Engineer: The target is the autoinducer 2-degrading protein LsrG from Thalassoglobus: MFIVTVNFKAKPDKIEEFREAILFQAKSSRDNEAGCQQFDVVISQDDPSRFFVYEIYDDAAAFEVHKNSPHSAITGERVPDLIEERDLQIWTKIDG
The starting minibinder is: SLPEKLVSNGYNQLKKAWAGSPSKERVLKKFKKEAERILKEEPDPKKAEELILEVYYKYNRQRRAARAAAAAAQ

Backbone model:
Amino acid sequence: MFIVTVNFKAKPDKIEEFREAILFQAKSSRDNEAGCQQFDVVISQDDPSRFFVYEIYDDAAAFEVHKNSPHSAITGERVPDLIEERDLQIWTKIDG
Amino acid sequence: SLPEKLVSNGYNQLKKAWAGSPSKERVLKKFKKEAERILKEEPDPKKAEELILEVYYKYNRQRRAARAAAAAAQ
């Protein structure tokens, strides 16, 4: 299993636009990528501009399909202007 | 433009998805024709993006369905 986490901090005046963009990405990936097992978007209870994204793919190749998908191209054009911070990390599941 | 990038990106993704299928060239030709018509006829870039994405999903779903049917027939 190929696990990706992303921490975002949206610009204060772009929170709703960012929320729309990231929810579009989550639904698109869940619905249209055979190799996307899970795509969760959560917000901080303390800071409404902070988002955490938890993604599970079958393998690295499935993540490449995700990155190159047309819906990811849409998100890649929209998101950079909406955020102040982005931190992407890749993990391997060691249990189960 | 983003609509033009989606046509190129969608084409390349379908090329990979339909690898090994006898229908690959037919599907790629149909996708390109439908997507390029949208580029020509839809002046609103956001609407063009949505329409092109729907065309991509149509052919991607057909590939997934064909593969599922082939697996079930084994």
């Amino acid at each position: 299993m190929f696990i990706v986490t992303v921490n975002f901090k949206a610009k204060p005046d772009k929170i709703e636009e960012f929320r729309e963009a990231i929810l579009f990405q989550a639904k698109s990936s869940r619905d249209n990528e055979a190799g996307c097992q899970q795509f969760d978007v959560v917000i901080s209870q303390d800071d409404p501009s902070r988002f955490f994204v938890y993604e599970i793919y079958d393998d690295a190749a499935a993540f490449e399909v995700h990155k190159n998908s047309p819906h990811s191209a849409i998100t890649g054009e929209r998101v950079p202007d909406l955020i102040e911070e982005r931190d992407l990390q890749i993990w391997t599941k060691i249990d189960g | 433009s983003l609509p033009e990038k989606l046509v190129s990106n969608g084409y390349n993704q379908l090329k990979k998805a339909w690898a090994g299928s006898p229908s690959k060239e037919r599907v790629l030709k149909k996708f390109k024709k439908e997507a390029e018509r949208i580029l020509k006829e839809e002046p609103d870039p956001k609407k063009a993006e949505e329409l092109i994405l729907e065309v991509y999903y149509k052919y991607n779903r057909q590939r997934r369905a064909a593969r599922a049917a082939a697996a079930a027939a084994q």
Where do they meet?

Analyst: Binder helices 1 and 3 cover a mostly helical site. Binder Leu6, Leu53 and Tyr56 gather around target Pro70, while binder Tyr57 and Asn60 reach target Asn32. All structures and binding effects here are computed from modelled interfaces, not measured.

Engineer: Could changing the binder's tyrosine 57 to phenylalanine and arginine 64 to methionine boost affinity?

Analyst: Yes, predicted binding rises greatly, making this the baseline. Phe57 trades a hydrogen bond to target His71 for packing against it. Met64 keeps the contact with target Ala34 and adds Asn32, which also gains a hydrogen bond from binder Arg61. Nonpolar packing may suit this patch, though neither substitution can be credited alone.

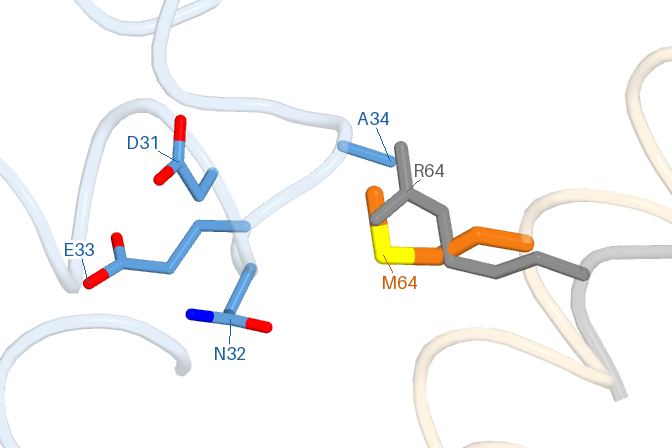
Arginine 64 to methionine near target Asn32 and Ala34, with the old side chain gray, the new one orange and target residues blue. In every panel, a dashed line is a polar contact in that particular model; the text goes by what most predictions agree on, which may be fewer bonds.

Engineer: Do leucine 6 to isoleucine and asparagine 60 to isoleucine strengthen or weaken the complex?

Analyst: They strengthen it in the prediction, and both carry forward. Ile6 rests on target Pro70 and Ile74, as leucine does. Ile60 gives up a hydrogen bond to the target's Asn32 backbone and only grazes that residue. Binder Lys5 picks up target Ala73, but the contacts hardly explain the gain.

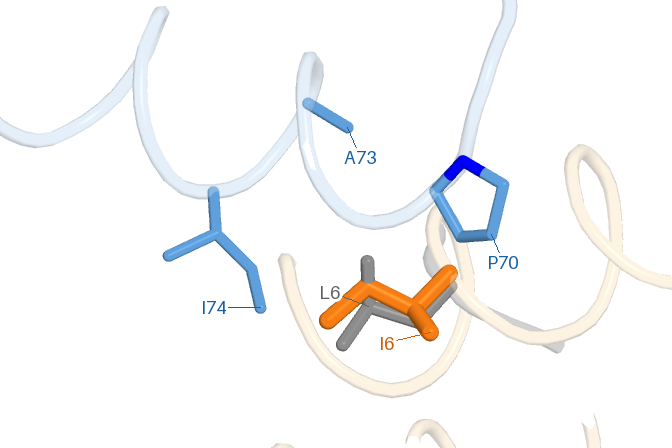
Leucine 6 to isoleucine near target Pro70 and Ile74.

Engineer: Are glycine 10 to leucine and glutamate 49 to aspartate tolerated?

Analyst: No, predicted affinity falls steeply, and no reliable pose emerges. In the baseline, these positions just brush target Pro70 and Ile74, respectively. Leucine may not fit where glycine sits.

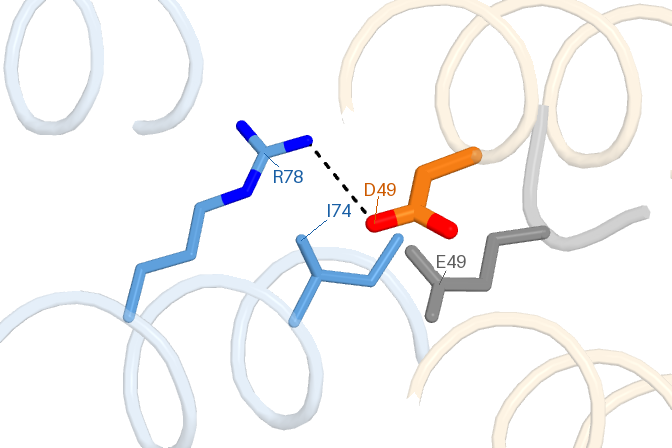
Glutamate 49 to aspartate near target Ile74 and Arg78.

Engineer: Could leucine 53 to aspartate, with phenylalanine 57 to tyrosine, improve binding?

Analyst: No, binding is expected to drop sharply, and the placement is uncertain. Binder Leu53 normally lies against target Phe24, Pro70 and His71, where burying a charge is probably costly. The starting design docks with Tyr57, so aspartate is the likelier cause.

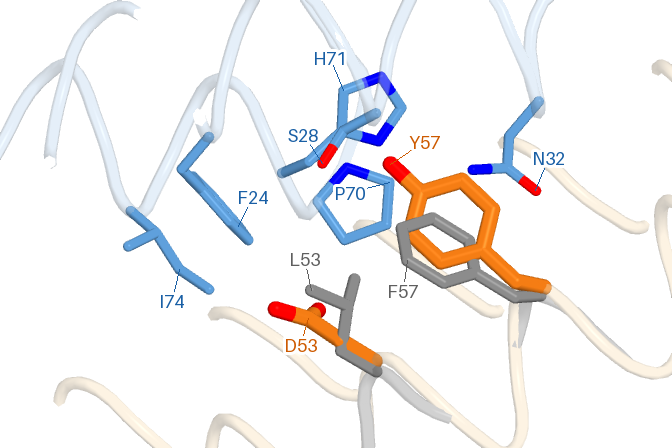
Leucine 53 to aspartate and phenylalanine 57 to tyrosine, laid onto the baseline pose near target Phe24, Pro70 and His71.

Engineer: Is the complex stronger or weaker with leucine 2 to tyrosine and glycine 10 to alanine?

Analyst: Much weaker, as modelled. Tyr2 keeps target Ile74 but exchanges Ala73 and Glu77 for Arg78, while Ala10 presses on target Pro70. Even a methyl group at position 10 may crowd the helices, though tyrosine could also be responsible.

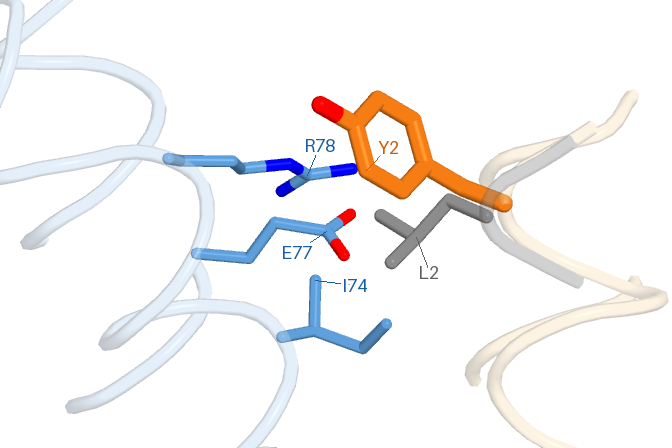
Leucine 2 to tyrosine near target Ile74, Glu77 and Arg78, with the old binder laid onto the new pose.

Engineer: Does affinity survive isoleucine 6 to serine and glutamate 49 to lysine?

Analyst: No, the predicted loss is large, with no dependable binding geometry. Serine is probably too small and polar to replace isoleucine over target Pro70 and Ile74, and Lys49 might repel nearby target Arg78.

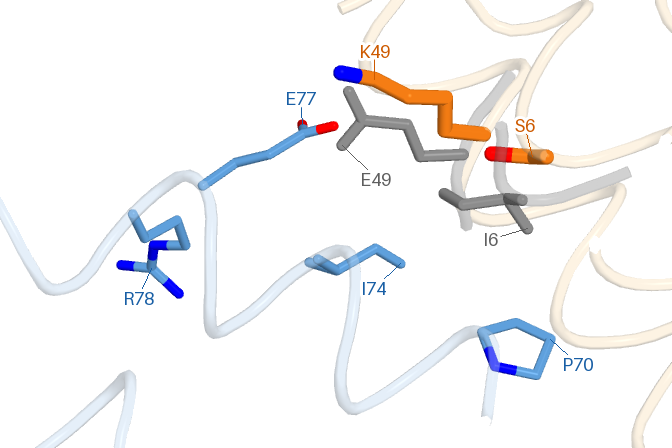
Isoleucine 6 to serine and glutamate 49 to lysine near target Pro70, Ile74 and Arg78.

Engineer: Might leucine 2 to phenylalanine and glutamine 13 to phenylalanine boost binding?

Analyst: No, they likely reduce it greatly. Phe2 keeps leucine's partners. Phe13 lies against target Asn68, Ser69 and Pro70 but cannot make glutamine's hydrogen bond to the Val65 backbone. Binder Ile6 also loses target Pro70, and new polar contacts elsewhere apparently do not compensate.

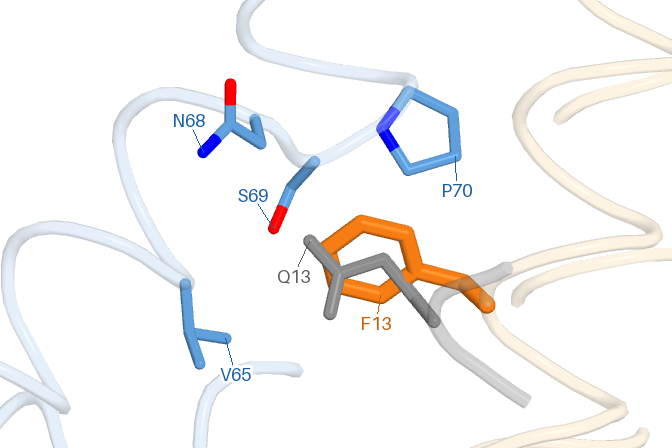
Glutamine 13 to phenylalanine near target Val65, Asn68 and Ser69.

Engineer: Do asparagine 9 to leucine and tryptophan 18 to tyrosine strengthen or weaken it?

Analyst: They strengthen the modelled complex, and this candidate becomes the baseline. Leu9 touches target Pro70 as asparagine does, and may better match its nonpolar ring. Neither residue at position 18 makes steady target contact, so any contribution there is unexplained.

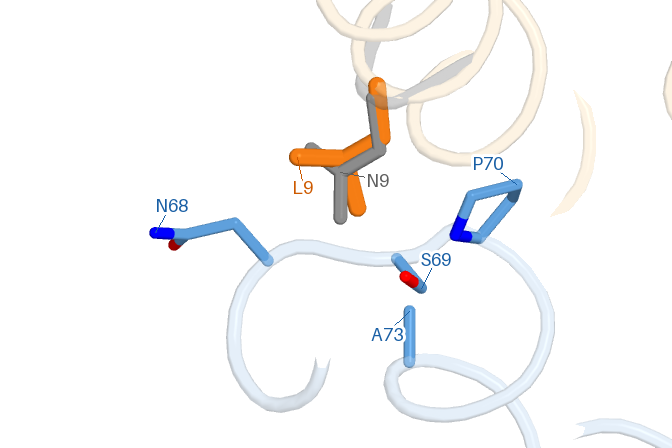
Asparagine 9 to leucine near target Pro70 and Ala73.

Engineer: Are leucine 9 to histidine and leucine 53 to lysine tolerated?

Analyst: No, much of the predicted affinity is lost. The pose shifts, with His9 hydrogen bonding to target Glu77 and Lys53 to target Ser28. Position 53 leaves target Phe24, Pro70 and His71, and binder Gln13 loses target Val65. The new bonds seem a poor exchange.

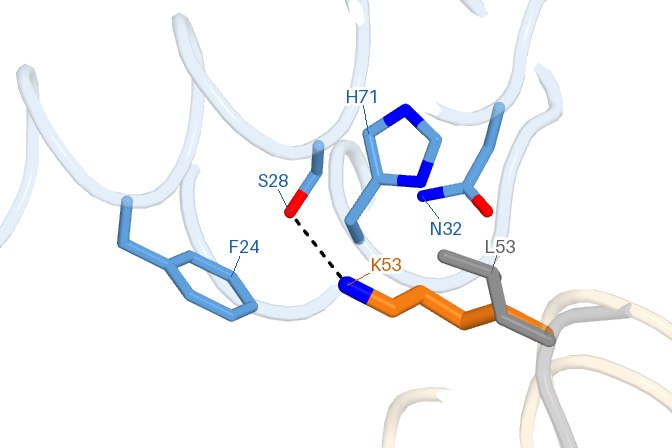
Leucine 53 to lysine near target Phe24 and Ser28, with the old binder laid onto the new pose.

Engineer: Could glutamine 13 to valine and phenylalanine 57 to tryptophan raise affinity?

Analyst: No, computed binding is far poorer, and the binder finds no convincing position. Valine cannot supply glutamine's hydrogen bonds to the target backbone at Val65 and Asn68. Tryptophan may be too bulky beside target Asn32 and His71.

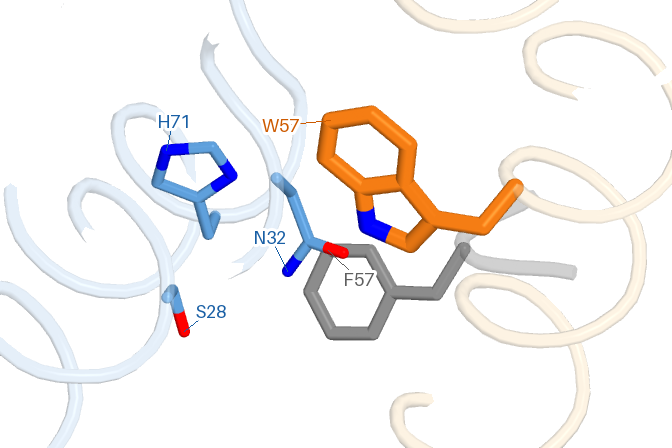
Phenylalanine 57 to tryptophan near target Asn32 and His71.

Engineer: Do glutamine 13 to asparagine and leucine 53 to phenylalanine tighten or loosen the complex?

Analyst: They loosen it considerably in the prediction. Asn13 touches target Pro70 but makes neither backbone bond, perhaps because it is one carbon shorter. Phe53 keeps leucine's partners and adds target Ile74, yet binder Leu2 and Ile6 lose contacts, suggesting disturbed seating of helix 1.

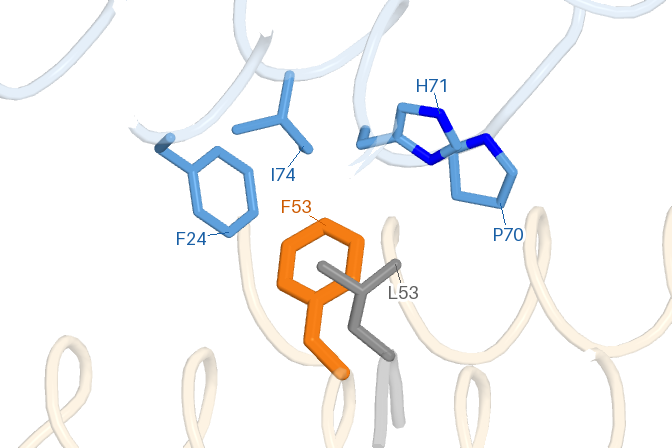
Leucine 53 to phenylalanine near target Phe24, Pro70, His71 and Ile74.

Engineer: Can the binder take leucine 9 to isoleucine and phenylalanine 57 to leucine without losing affinity?

Analyst: No, predicted affinity drops markedly. Ile9 adds target Ser69 to Pro70, but Leu57 loses target His71, keeping only Asn32. Binder Ile6 also slips off target Pro70. Even conservative substitutions may disturb this fit.

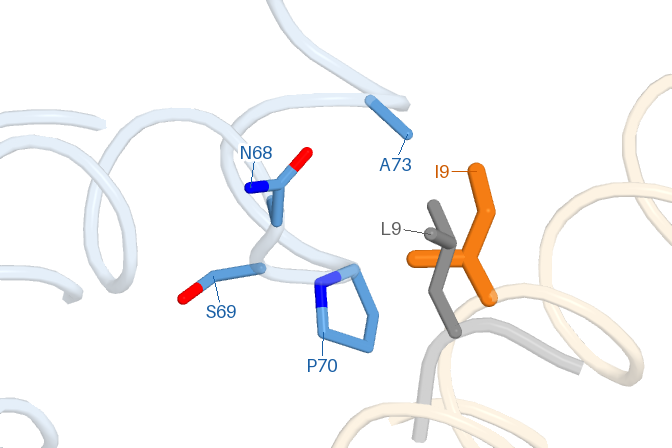
Leucine 9 to isoleucine near target Ser69 and Pro70.

Engineer: Could tyrosine 56 to tryptophan, with phenylalanine 57 to leucine, boost binding?

Analyst: No, it likely falls a long way, and the pose is unresolved. This alters both neighbouring rings, which in the baseline cover target Pro70, Asn32 and His71. Tryptophan's own effect is unclear.

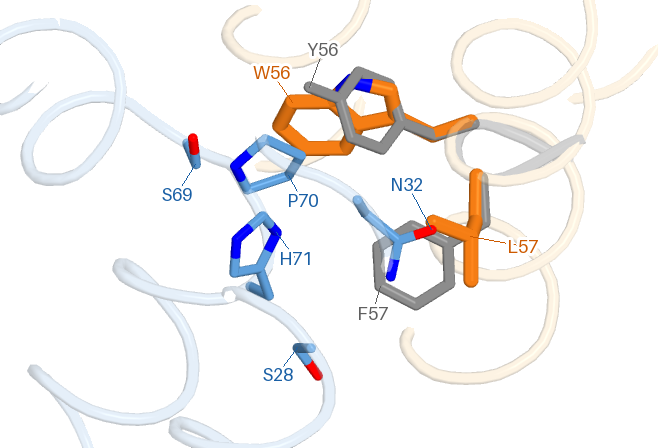
Tyrosine 56 to tryptophan and phenylalanine 57 to leucine, laid onto the baseline pose near target Asn32, Pro70 and His71.

Engineer: Do phenylalanine 57 to leucine and arginine 61 to threonine strengthen or weaken the complex?

Analyst: They are predicted to weaken it greatly. Leu57 again misses target His71. Short, uncharged threonine loses arginine's salt bridge to target Asp31 and hydrogen bond to Asn32, which both new residues merely skim.

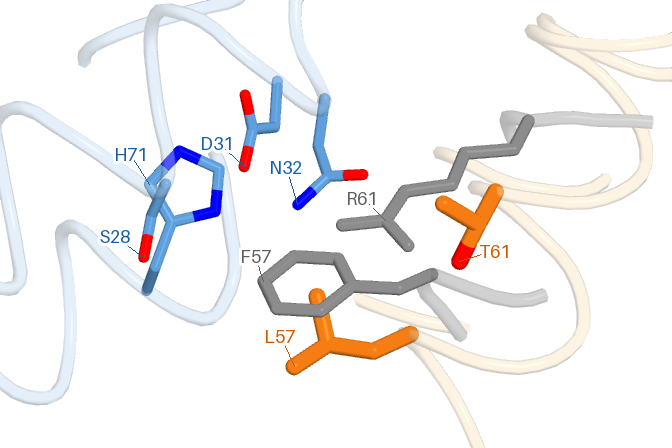
Phenylalanine 57 to leucine and arginine 61 to threonine near target Asp31, Asn32 and His71.

Engineer: Are glutamine 13 to tyrosine and leucine 53 to glutamate tolerated?

Analyst: No, modelled binding deteriorates severely, without a trustworthy pose. Tyrosine removes the amide that bonds to the target backbone, and glutamate puts charge where leucine meets target Phe24 and Pro70. Either could explain it.

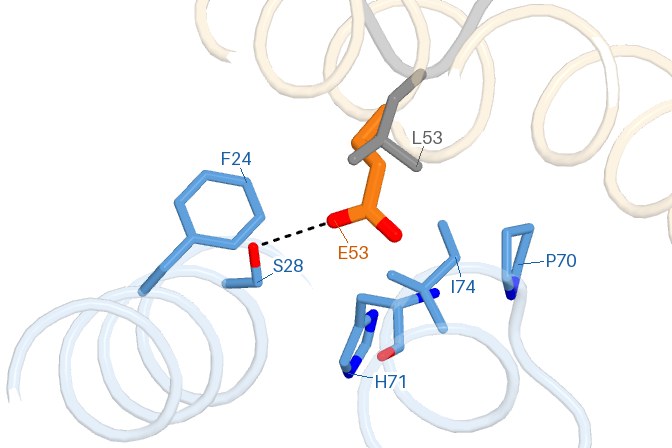
Leucine 53 to glutamate near target Phe24, Pro70 and His71.

Engineer: Could glutamine 13 to leucine and phenylalanine 57 to leucine improve affinity?

Analyst: No, a large decline is predicted. Leu13 touches target Val65 and Ser69, but its side chain cannot hydrogen bond. Leu57 lacks the target His71 contact, and binder Ile60 loses target Asn32.

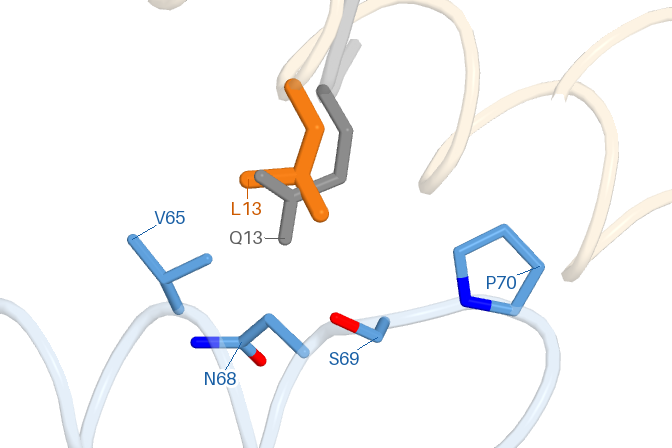
Glutamine 13 to leucine near target Val65, Asn68 and Ser69.

Engineer: Which design comes out best overall?

Analyst: The baseline carrying Ile6, Leu9, Tyr18, Phe57, Ile60 and Met64: SLPEKIVSLGYNQLKKAYAGSPSKERVLKKFKKEAERILKEEPDPKKAEELILEVYFKYIRQRMAARAAAAAAQ
Its interface is modelled with confidence, and its predicted binding is far better than the starting design's.

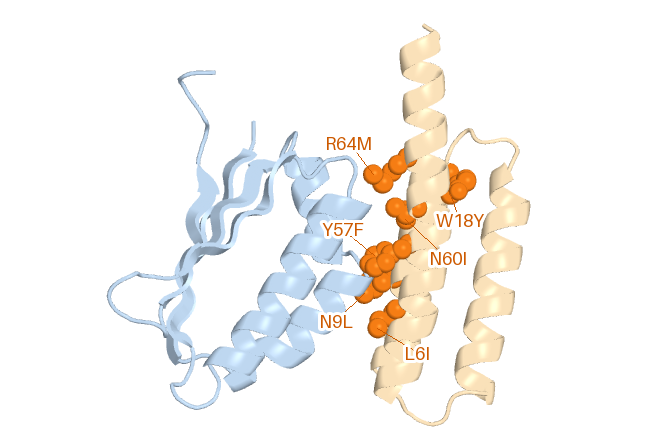
The final complex, with the target pale blue, the binder pale orange and substituted side chains as orange spheres.

Engineer: What does this target want from a binder?

Analyst: The predictions favor nonpolar cover around target Pro70 from binder Ile6, Leu9, Leu53 and Tyr56, with binder Leu2 against target Ala73 and Glu77. They favor Phe57 spanning target Asn32 and His71, with nonpolar Ile60 and Met64 alongside. Two polar anchors complete the interface: binder Gln13 to the target's Val65 and Asn68 backbone, and binder Arg61 to target Asp31 and Asn32.

They disfavor charge at binder position 53, replacing Gln13, enlarging Gly10, aromatic rings at position 2, and leucine or tryptophan at position 57. Substitutions come in pairs throughout, so these individual preferences remain inferences.